# Nanobody mutations against a bacterial Nif11 domain-containing protein

Target sequence: MLIQEILTKTGESTQSIVREHLMLQGFAKQSRYQAECALFEKKYGCTLDQFKQQLSVKEQENFVAEDDLLDWEYASAALEWWNDCLKSLRHVA

Starting nanobody, numbered sequentially rather than by an antibody scheme: EVQLVESGGGLVQTGGSLRLSCTASGSISSIKNMGWYRQVPGTQYELVAGINEKGRTIYEDSVKGRFTISRDNAKNTLYLQMNSLKPEDTGMYYCAGFTNSTVLDSWGQGTQVTVSS

Predicted complex (target, then binder):
Amino acid sequence: MLIQEILTKTGESTQSIVREHLMLQGFAKQSRYQAECALFEKKYGCTLDQFKQQLSVKEQENFVAEDDLLDWEYASAALEWWNDCLKSLRHVA
Amino acid sequence: EVQLVESGGGLVQTGGSLRLSCTASGSISSIKNMGWYRQVPGTQYELVAGINEKGRTIYEDSVKGRFTISRDNAKNTLYLQMNSLKPEDTGMYYCAGFTNSTVLDSWGQGTQVTVSS
């Protein structure tokens, strides 16, 4: 018997189970990406927007900073995505 | 009311590729975030890829570099291109739309992906 069939028989829906599991994942991801963004801010002493502007006006090669920019941009985008996702998961009509 | 239907799953050998599709019964252009989630046997549900209305994407670490999510609002369809598949990717795959107040999904229909070793 599938767990979904058991939960249906006890009155819980698949949607409720999925929301709980995605919320748990979301809290972990939120914490991770918030920490990653904070580490980059500490390393460079500026915001992401300031960092992007600094790199865009310099033509000298800095592979470490350019790699960090990619990681920082990803972490920032992922943090935004999970913040929005958690907002949806917390609102139950 | 928008309904979501997944397709494109199947049996494939390790290293193979599949492309999943999620077709909506109505417009998805107003849905801010969409994503693919899966249940791998013996594990819990997890979101493996997400895309927002601006086209920014996120991926779970275990699929990053192998999976590509994309969104075609004109066709009301969300895609997941899955490359370099591993047995660990075996599971039931679902798409979801995330609005300000609710999660839209297929209510457990999904599409099965089975990766043989």
């Amino acid at each position: 018997m599938l767990i979904q069939e058991i939960l249906t028989k006890t009155g819980e829906s698949t949607q409720s189970i999925v929301r709980e599991h995605l919320m748990l994942q979301g809290f972990a991801k939120q914490s991770r990406y918030q920490a990653e963004c904070a580490l980059f801010e500490k390393k460079y002493g500026c915001t992401l927007d300031q960092f992007k502007q600094q790199l865009s006006v310099k033509e000298q090669e800095n592979f470490v900073a350019e790699d960090d920019l990619l990681d920082w941009e990803y972490a920032s985008a992922a943090l935004e995505w999970w913040n929005d996702c958690l907002k949806s998961l917390r609102h139950v009509a | 009311e928008v309904q979501l239907v997944e397709s494109g799953g199947g049996l494939v050998q390790t290293g193979g590729s599949l492309r999943l599709s999620c077709t909506a019964s109505g417009s998805i252009s107003s849905i801010k975030n969409m994503g693919w989630y899966r249940q791998v046997p013996g594990t819990q549900y997890e979101l493996v890829a997400g895309i927002n209305e601006k086209g920014r994407t996120i991926y779970e670490d275990s699929v990053k570099g192998r999976f590509t999510i994309s969104r075609d609002n004109a066709k009301n369809t969300l895609y997941l291109q899955m490359n370099s598949l591993k047995p660990e990717d075996t599971g039931m795959y679902y798409c979801a739309g995330f609005t300000n107040s609710t999660v839209l999904d297929s209510w457990g229909q999904g599409t099965q992906v089975t990766v043989s070793s």

All structures and outcomes here are computed, and none has been tested by experiment.

## G to Y at position 50, F to I at position 98

How do these CDR2 and CDR3 mutations compare with the template, the best design so far? Predicted affinity falls sharply, and no reliable pose emerges. In the template, G50 grazes target W81, while F98 rests against target L22, W81, C85 and S88. Tyrosine may crowd the first site, or isoleucine may underfill the second.

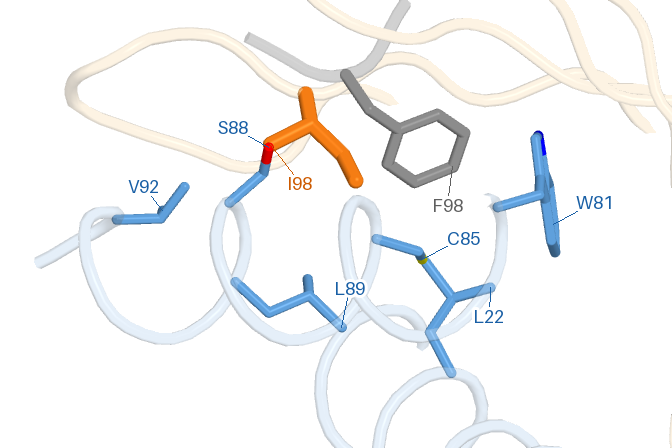
F to I at position 98 near target L22, W81, C85 and S88, with the old side chain gray, the new orange and the target blue. Each close-up shows one of several predicted models, with close polar atoms joined by dashes; the text follows the consensus of the predictions, so the two can differ.

## G to T at position 50, F to M at position 98

What about a smaller residue at 50 and a flexible one at 98? This candidate comes out far behind in the prediction, without a dependable pose. Even threonine adds bulk beside target W81, and methionine lacks phenylalanine's flat packing surface. Either could matter.

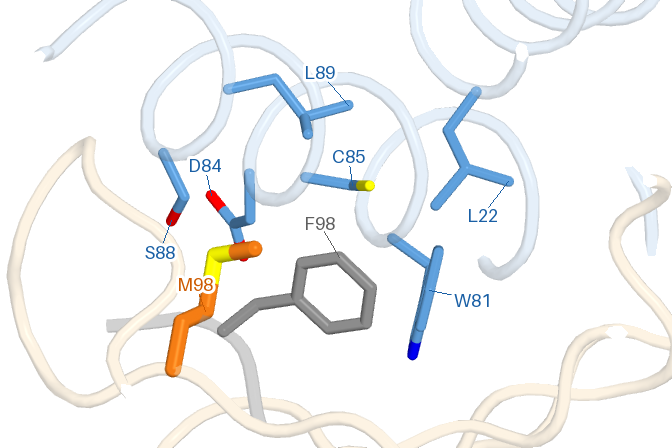
F to M at position 98, overlaid on the template's pose, near target L22, W81, C85 and S88.

## G to W at position 50, S to Q at position 101

How does enlarging a residue in both CDR2 and CDR3 fare? Predicted affinity falls steeply, and the pose is uncertain. The template's S101 lies against target H91, but suspicion rests more on position 50, where tryptophan may not fit beside target W81.

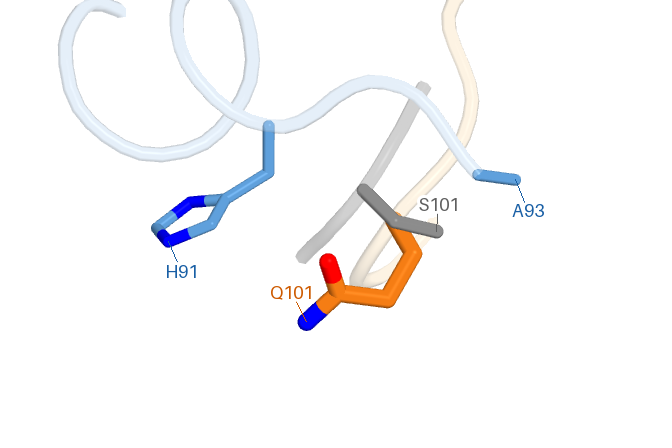
S to Q at position 101, with target H91 and A93.

## I to R at position 51, R to N at position 56

What happens when CDR2's arginine changes place? The candidate comes out behind in the prediction. R51, like I51, only brushes target W81. Neutral N56 touches target A77 and gives up the salt bridge to target E80, which binder K54 takes over. Binder K32 loses its salt bridge to target D84, and binder Y37 leaves target V18, losses that may explain the decline.

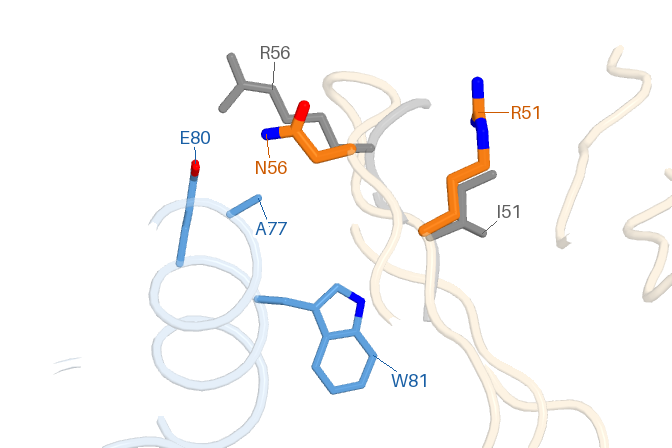
R to N at position 56 and I to R at position 51, with target A77, E80 and W81.

## G to I at position 50, I to W at position 51

What do two larger hydrophobic residues do in CDR2? Predicted affinity falls a long way, with no trustworthy pose. Both original residues touch target W81 only lightly, but light contact need not mean spare room.

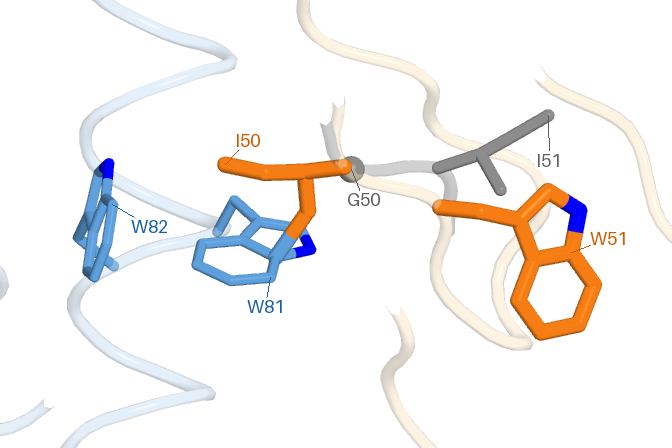
G to I at position 50 and I to W at position 51, with target W81 and W82.

## G to R at position 50, T to S at position 99

How does a charge in CDR2 combine with a trimmed CDR3 side chain? The prediction puts this candidate far behind and cannot settle its pose. The template's T99 makes a backbone hydrogen bond with target S88, which serine could in principle keep. A long, charged arginine beside target W81 seems the likelier problem.

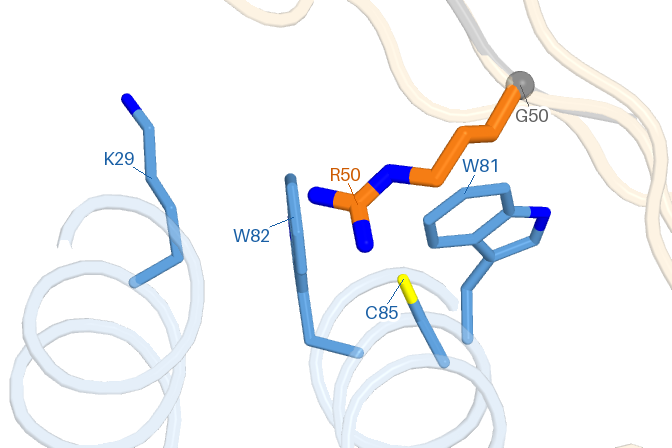
G to R at position 50, overlaid on the template's pose, with target K29, W81, W82 and C85.

## G to P at position 50, S to G at position 101

What follows from stiffening CDR2 and loosening CDR3? Predicted affinity falls heavily, and no convincing pose is found. Proline may distort the backbone near target W81, while glycine removes the side chain that meets target H91.

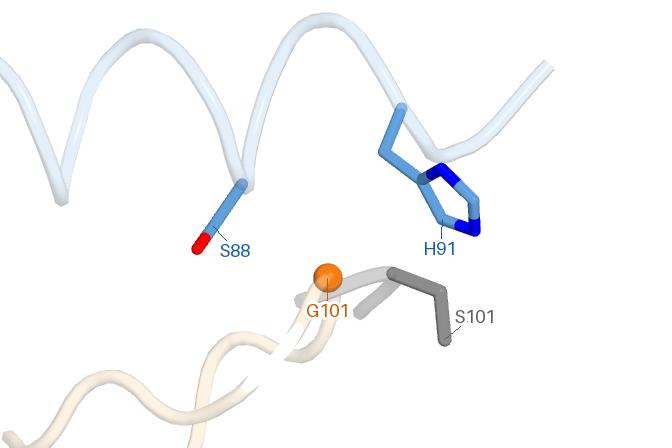
S to G at position 101, with target S88 and H91.

## N to S at position 100, T to I at position 102

How much do these CDR3 side chains matter? The candidate comes out about level in the prediction, so the template stays. N100 skims target K87, S88 and H91, whereas S100 skims only S88. I102 loses threonine's faint contacts with target R19 and S88, and binder V103 gains target V92. The original contacts probably contribute little.

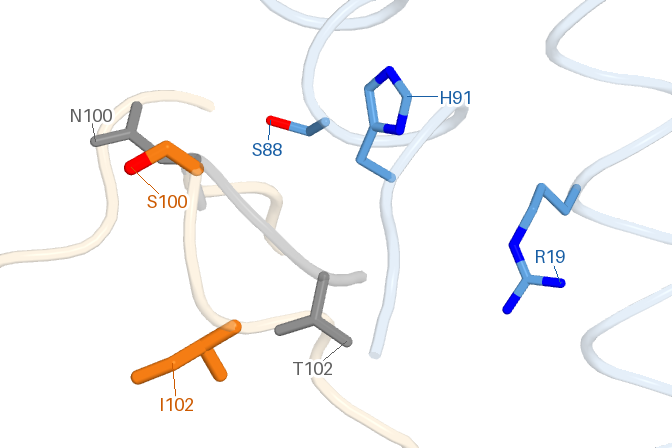
N to S at position 100 and T to I at position 102, with target R19, S88 and H91.

## I to L at position 58, T to Q at position 102

What comes of an isomer in CDR2 and a longer polar residue in CDR3? Predicted affinity falls substantially. I58 nestles against target A78, W81 and W82; L58 keeps only W81 and adds Y74. Q102 remains peripheral. Binder Y37 also loses target V18, and binder Y45 loses packing with target I17 and H21. Isoleucine's branching may help seat this whole face.

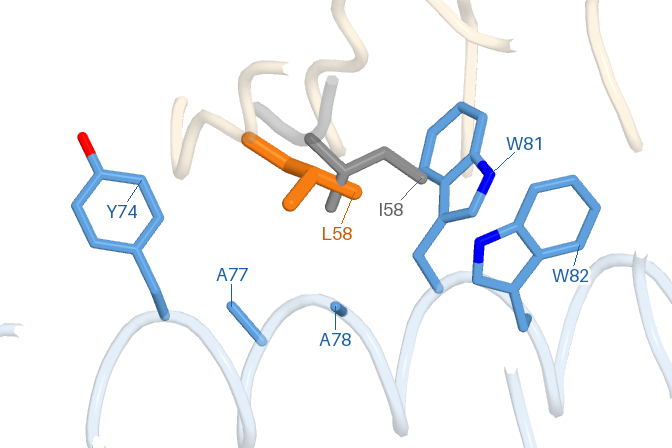
I to L at position 58, with target Y74, A78, W81 and W82.

## S to G at position 101, V to G at position 103

How does CDR3 respond to two glycines? The candidate comes out ahead in the prediction and becomes the template. Position 101 loosens its contact with target H91. Position 103 trades a backbone hydrogen bond with target Q15 and packing on L89 for a bond between its own backbone and that of target S88. Binder N33 gains a hydrogen bond to target W81.

Flexibility may let the loop settle against the helix. The result also points to proline as the trouble in the earlier candidate carrying G101.

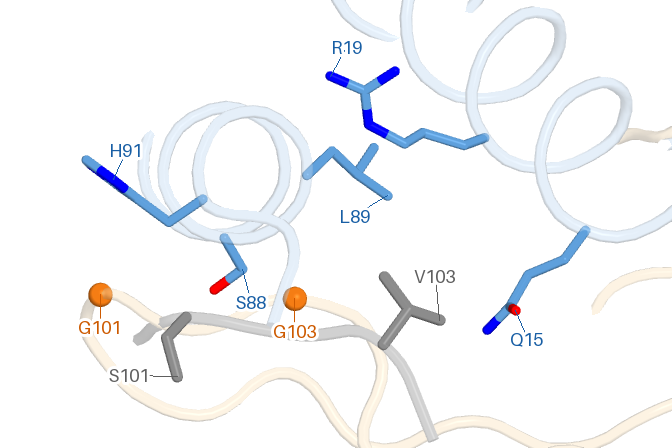
V to G at position 103 and S to G at position 101, with target Q15, S88, L89 and H91.

## I to P at position 51, L to F at position 104

What is the effect of proline in CDR2 and an aromatic ring in CDR3? Predicted affinity falls markedly, leaving no reliable pose. In the template, I51 grazes target W81, and L104 grazes target L22 and L89. Proline could disrupt the strand, or phenylalanine could crowd the leucines.

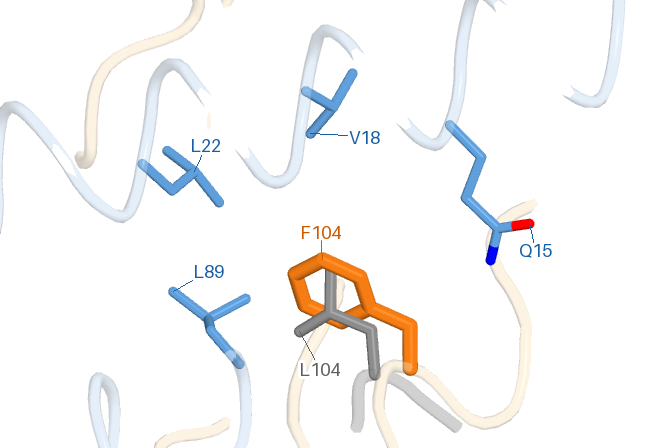
L to F at position 104, overlaid on the template's pose, with target Q15, V18, L22 and L89.

## I to S at position 51, G to A at position 101

How do two small replacements fare? They come out far behind in the prediction. S51 still brushes target W81, and A101 replaces faint contacts with a backbone hydrogen bond to target H91. These contacts do not explain the drop.

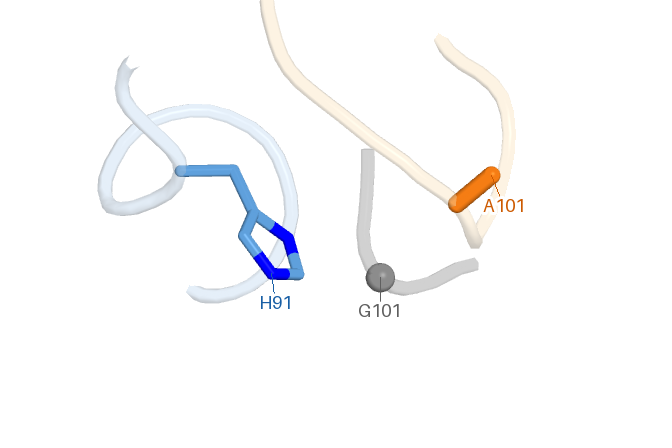
G to A at position 101, with target H91.

## N to I at position 52, I to K at position 58

What if CDR2's polar and hydrophobic residues are redistributed? Predicted affinity falls sharply, and the pose is unresolved. The template's N52 hardly meets target W81, whereas I58 sits against target A78, W81 and W82. Lysine's charge plausibly suits that nonpolar patch poorly.

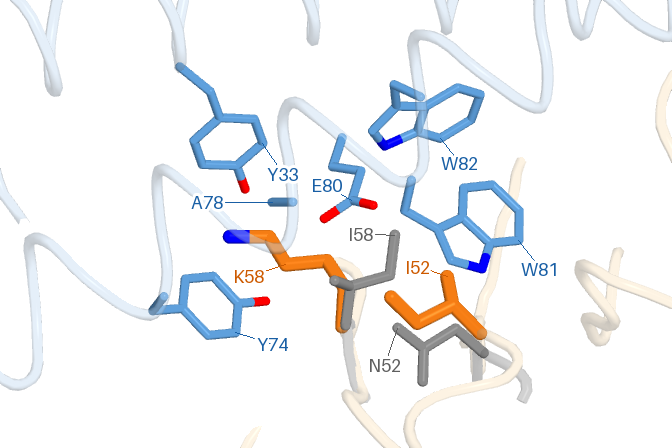
I to K at position 58 and N to I at position 52, overlaid on the template's pose, with target Y74, A78, W81 and W82.

## I to F at position 31, T to K at position 102

What do a ring in CDR1 and a charge in CDR3 bring? Predicted affinity rises, and this candidate becomes the template. Position 31 has no lasting target contact before or after, and position 102 loses its faint ones, so the effect is probably indirect.

Binder N100 gains packing on target D84 and a backbone hydrogen bond with target S88, and binder N33 now bonds to the backbone of target W81. Meanwhile, binder K32 loses its salt bridge to D84, and binder F98 its packing on W81. Neither mutation can be credited alone.

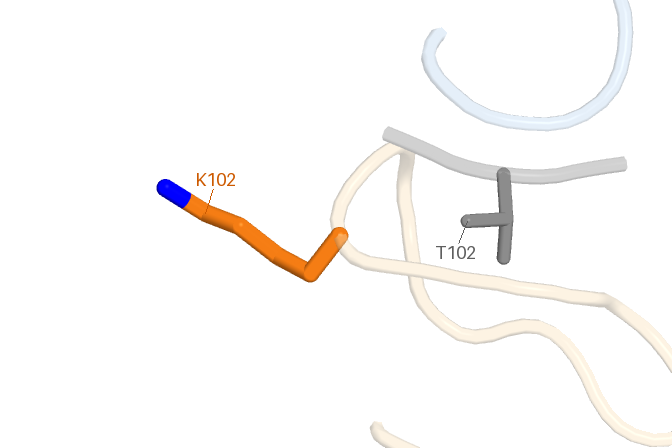
T to K at position 102, with the previous binder overlaid on the new pose and no target residue near enough to draw.

## F to Y at position 98, N to L at position 100

How does CDR3 take an added hydroxyl and a lost amide? The candidate comes out far behind in the prediction. Y98 keeps target C85 but loses S88. L100 touches target D84 and K87 but lacks the backbone bond to S88. Binder N33 and D105 lose hydrogen bonds to target W81 and S88, respectively. Binder K32 and G103 regain earlier bonds, apparently too little to offset a disturbed loop.

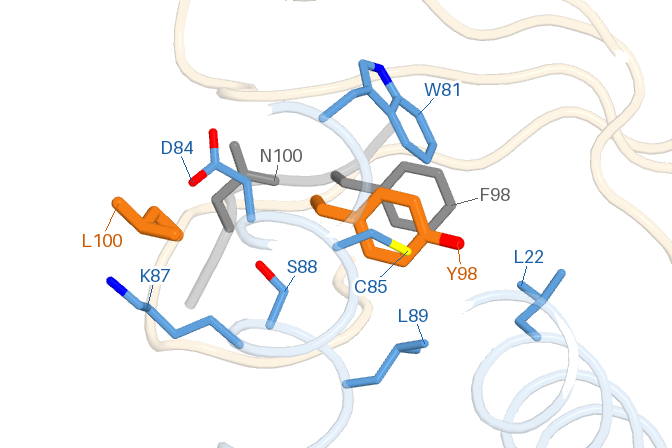
F to Y at position 98 and N to L at position 100, with target D84, C85, K87 and S88.

## N to V at position 33, G to A at position 50

What do small nonpolar side chains in CDR1 and CDR2 do beside target W81? Predicted affinity falls greatly. Both rest against W81, but valine cannot make asparagine's hydrogen bond to its backbone. The pose shifts: binder Y37 leaves target V18 and L22, and binder Y45 reaches target I3. The missing bond, the added methyl group at 50 or both may displace the nanobody.

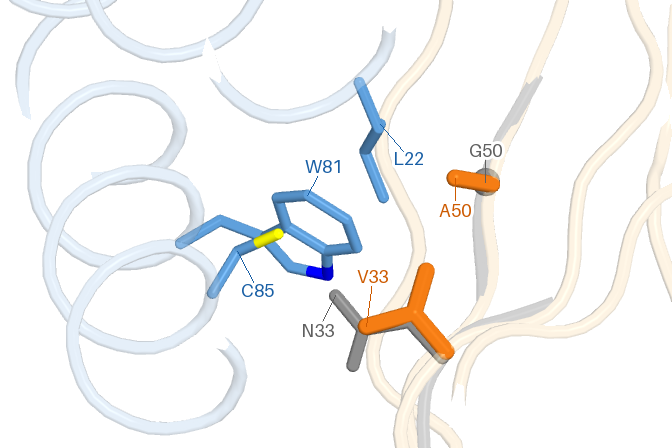
N to V at position 33 and G to A at position 50, with the template overlaid on the new pose, near target L22, W81 and C85.

## What the target wants from a binder

The best design carries I to F at position 31, S to G at position 101, T to K at position 102 and V to G at position 103. It comes out far ahead of the start in the prediction, with a confidently modelled interface.

Final sequence: EVQLVESGGGLVQTGGSLRLSCTASGSISSFKNMGWYRQVPGTQYELVAGINEKGRTIYEDSVKGRFTISRDNAKNTLYLQMNSLKPEDTGMYYCAGFTNGKGLDSWGQGTQVTVSS

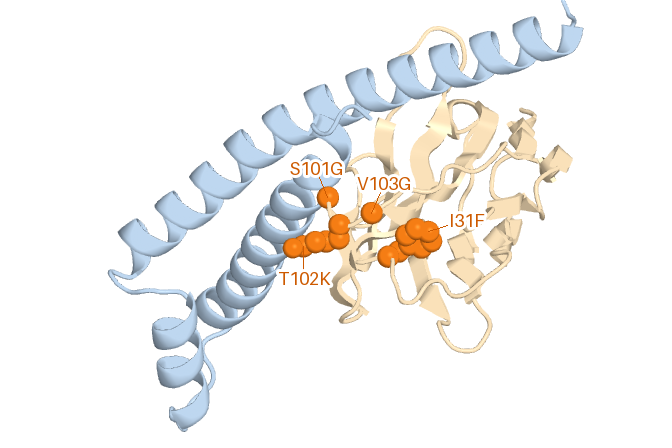
The final complex, with the target pale blue, the binder pale orange and side chains that differ from the start as orange spheres.

The predictions favor hydrophobic cover for the target's helices. Binder L47 and I58 meet target W81 and W82, binder F98 meets C85 and S88, and framework aromatics Y37, Y45 and W107 share the patch around target V18. Polar partners complete the modelled interface: binder N33 bonds to the backbone of target W81, and binder E60, D61 and D105 pair with target K29, R32 and R19, respectively. These three acidic residues and the framework aromatics were never varied.

In CDR3, the predictions favor glycines at 101 and 103, with backbone hydrogen bonds from positions 99 through 101 to target S88. They disfavor any replacement tried for binder G50, even alanine, and the changes tried at I51, I58 and F98. Because mutations always came in pairs, each preference remains an inference.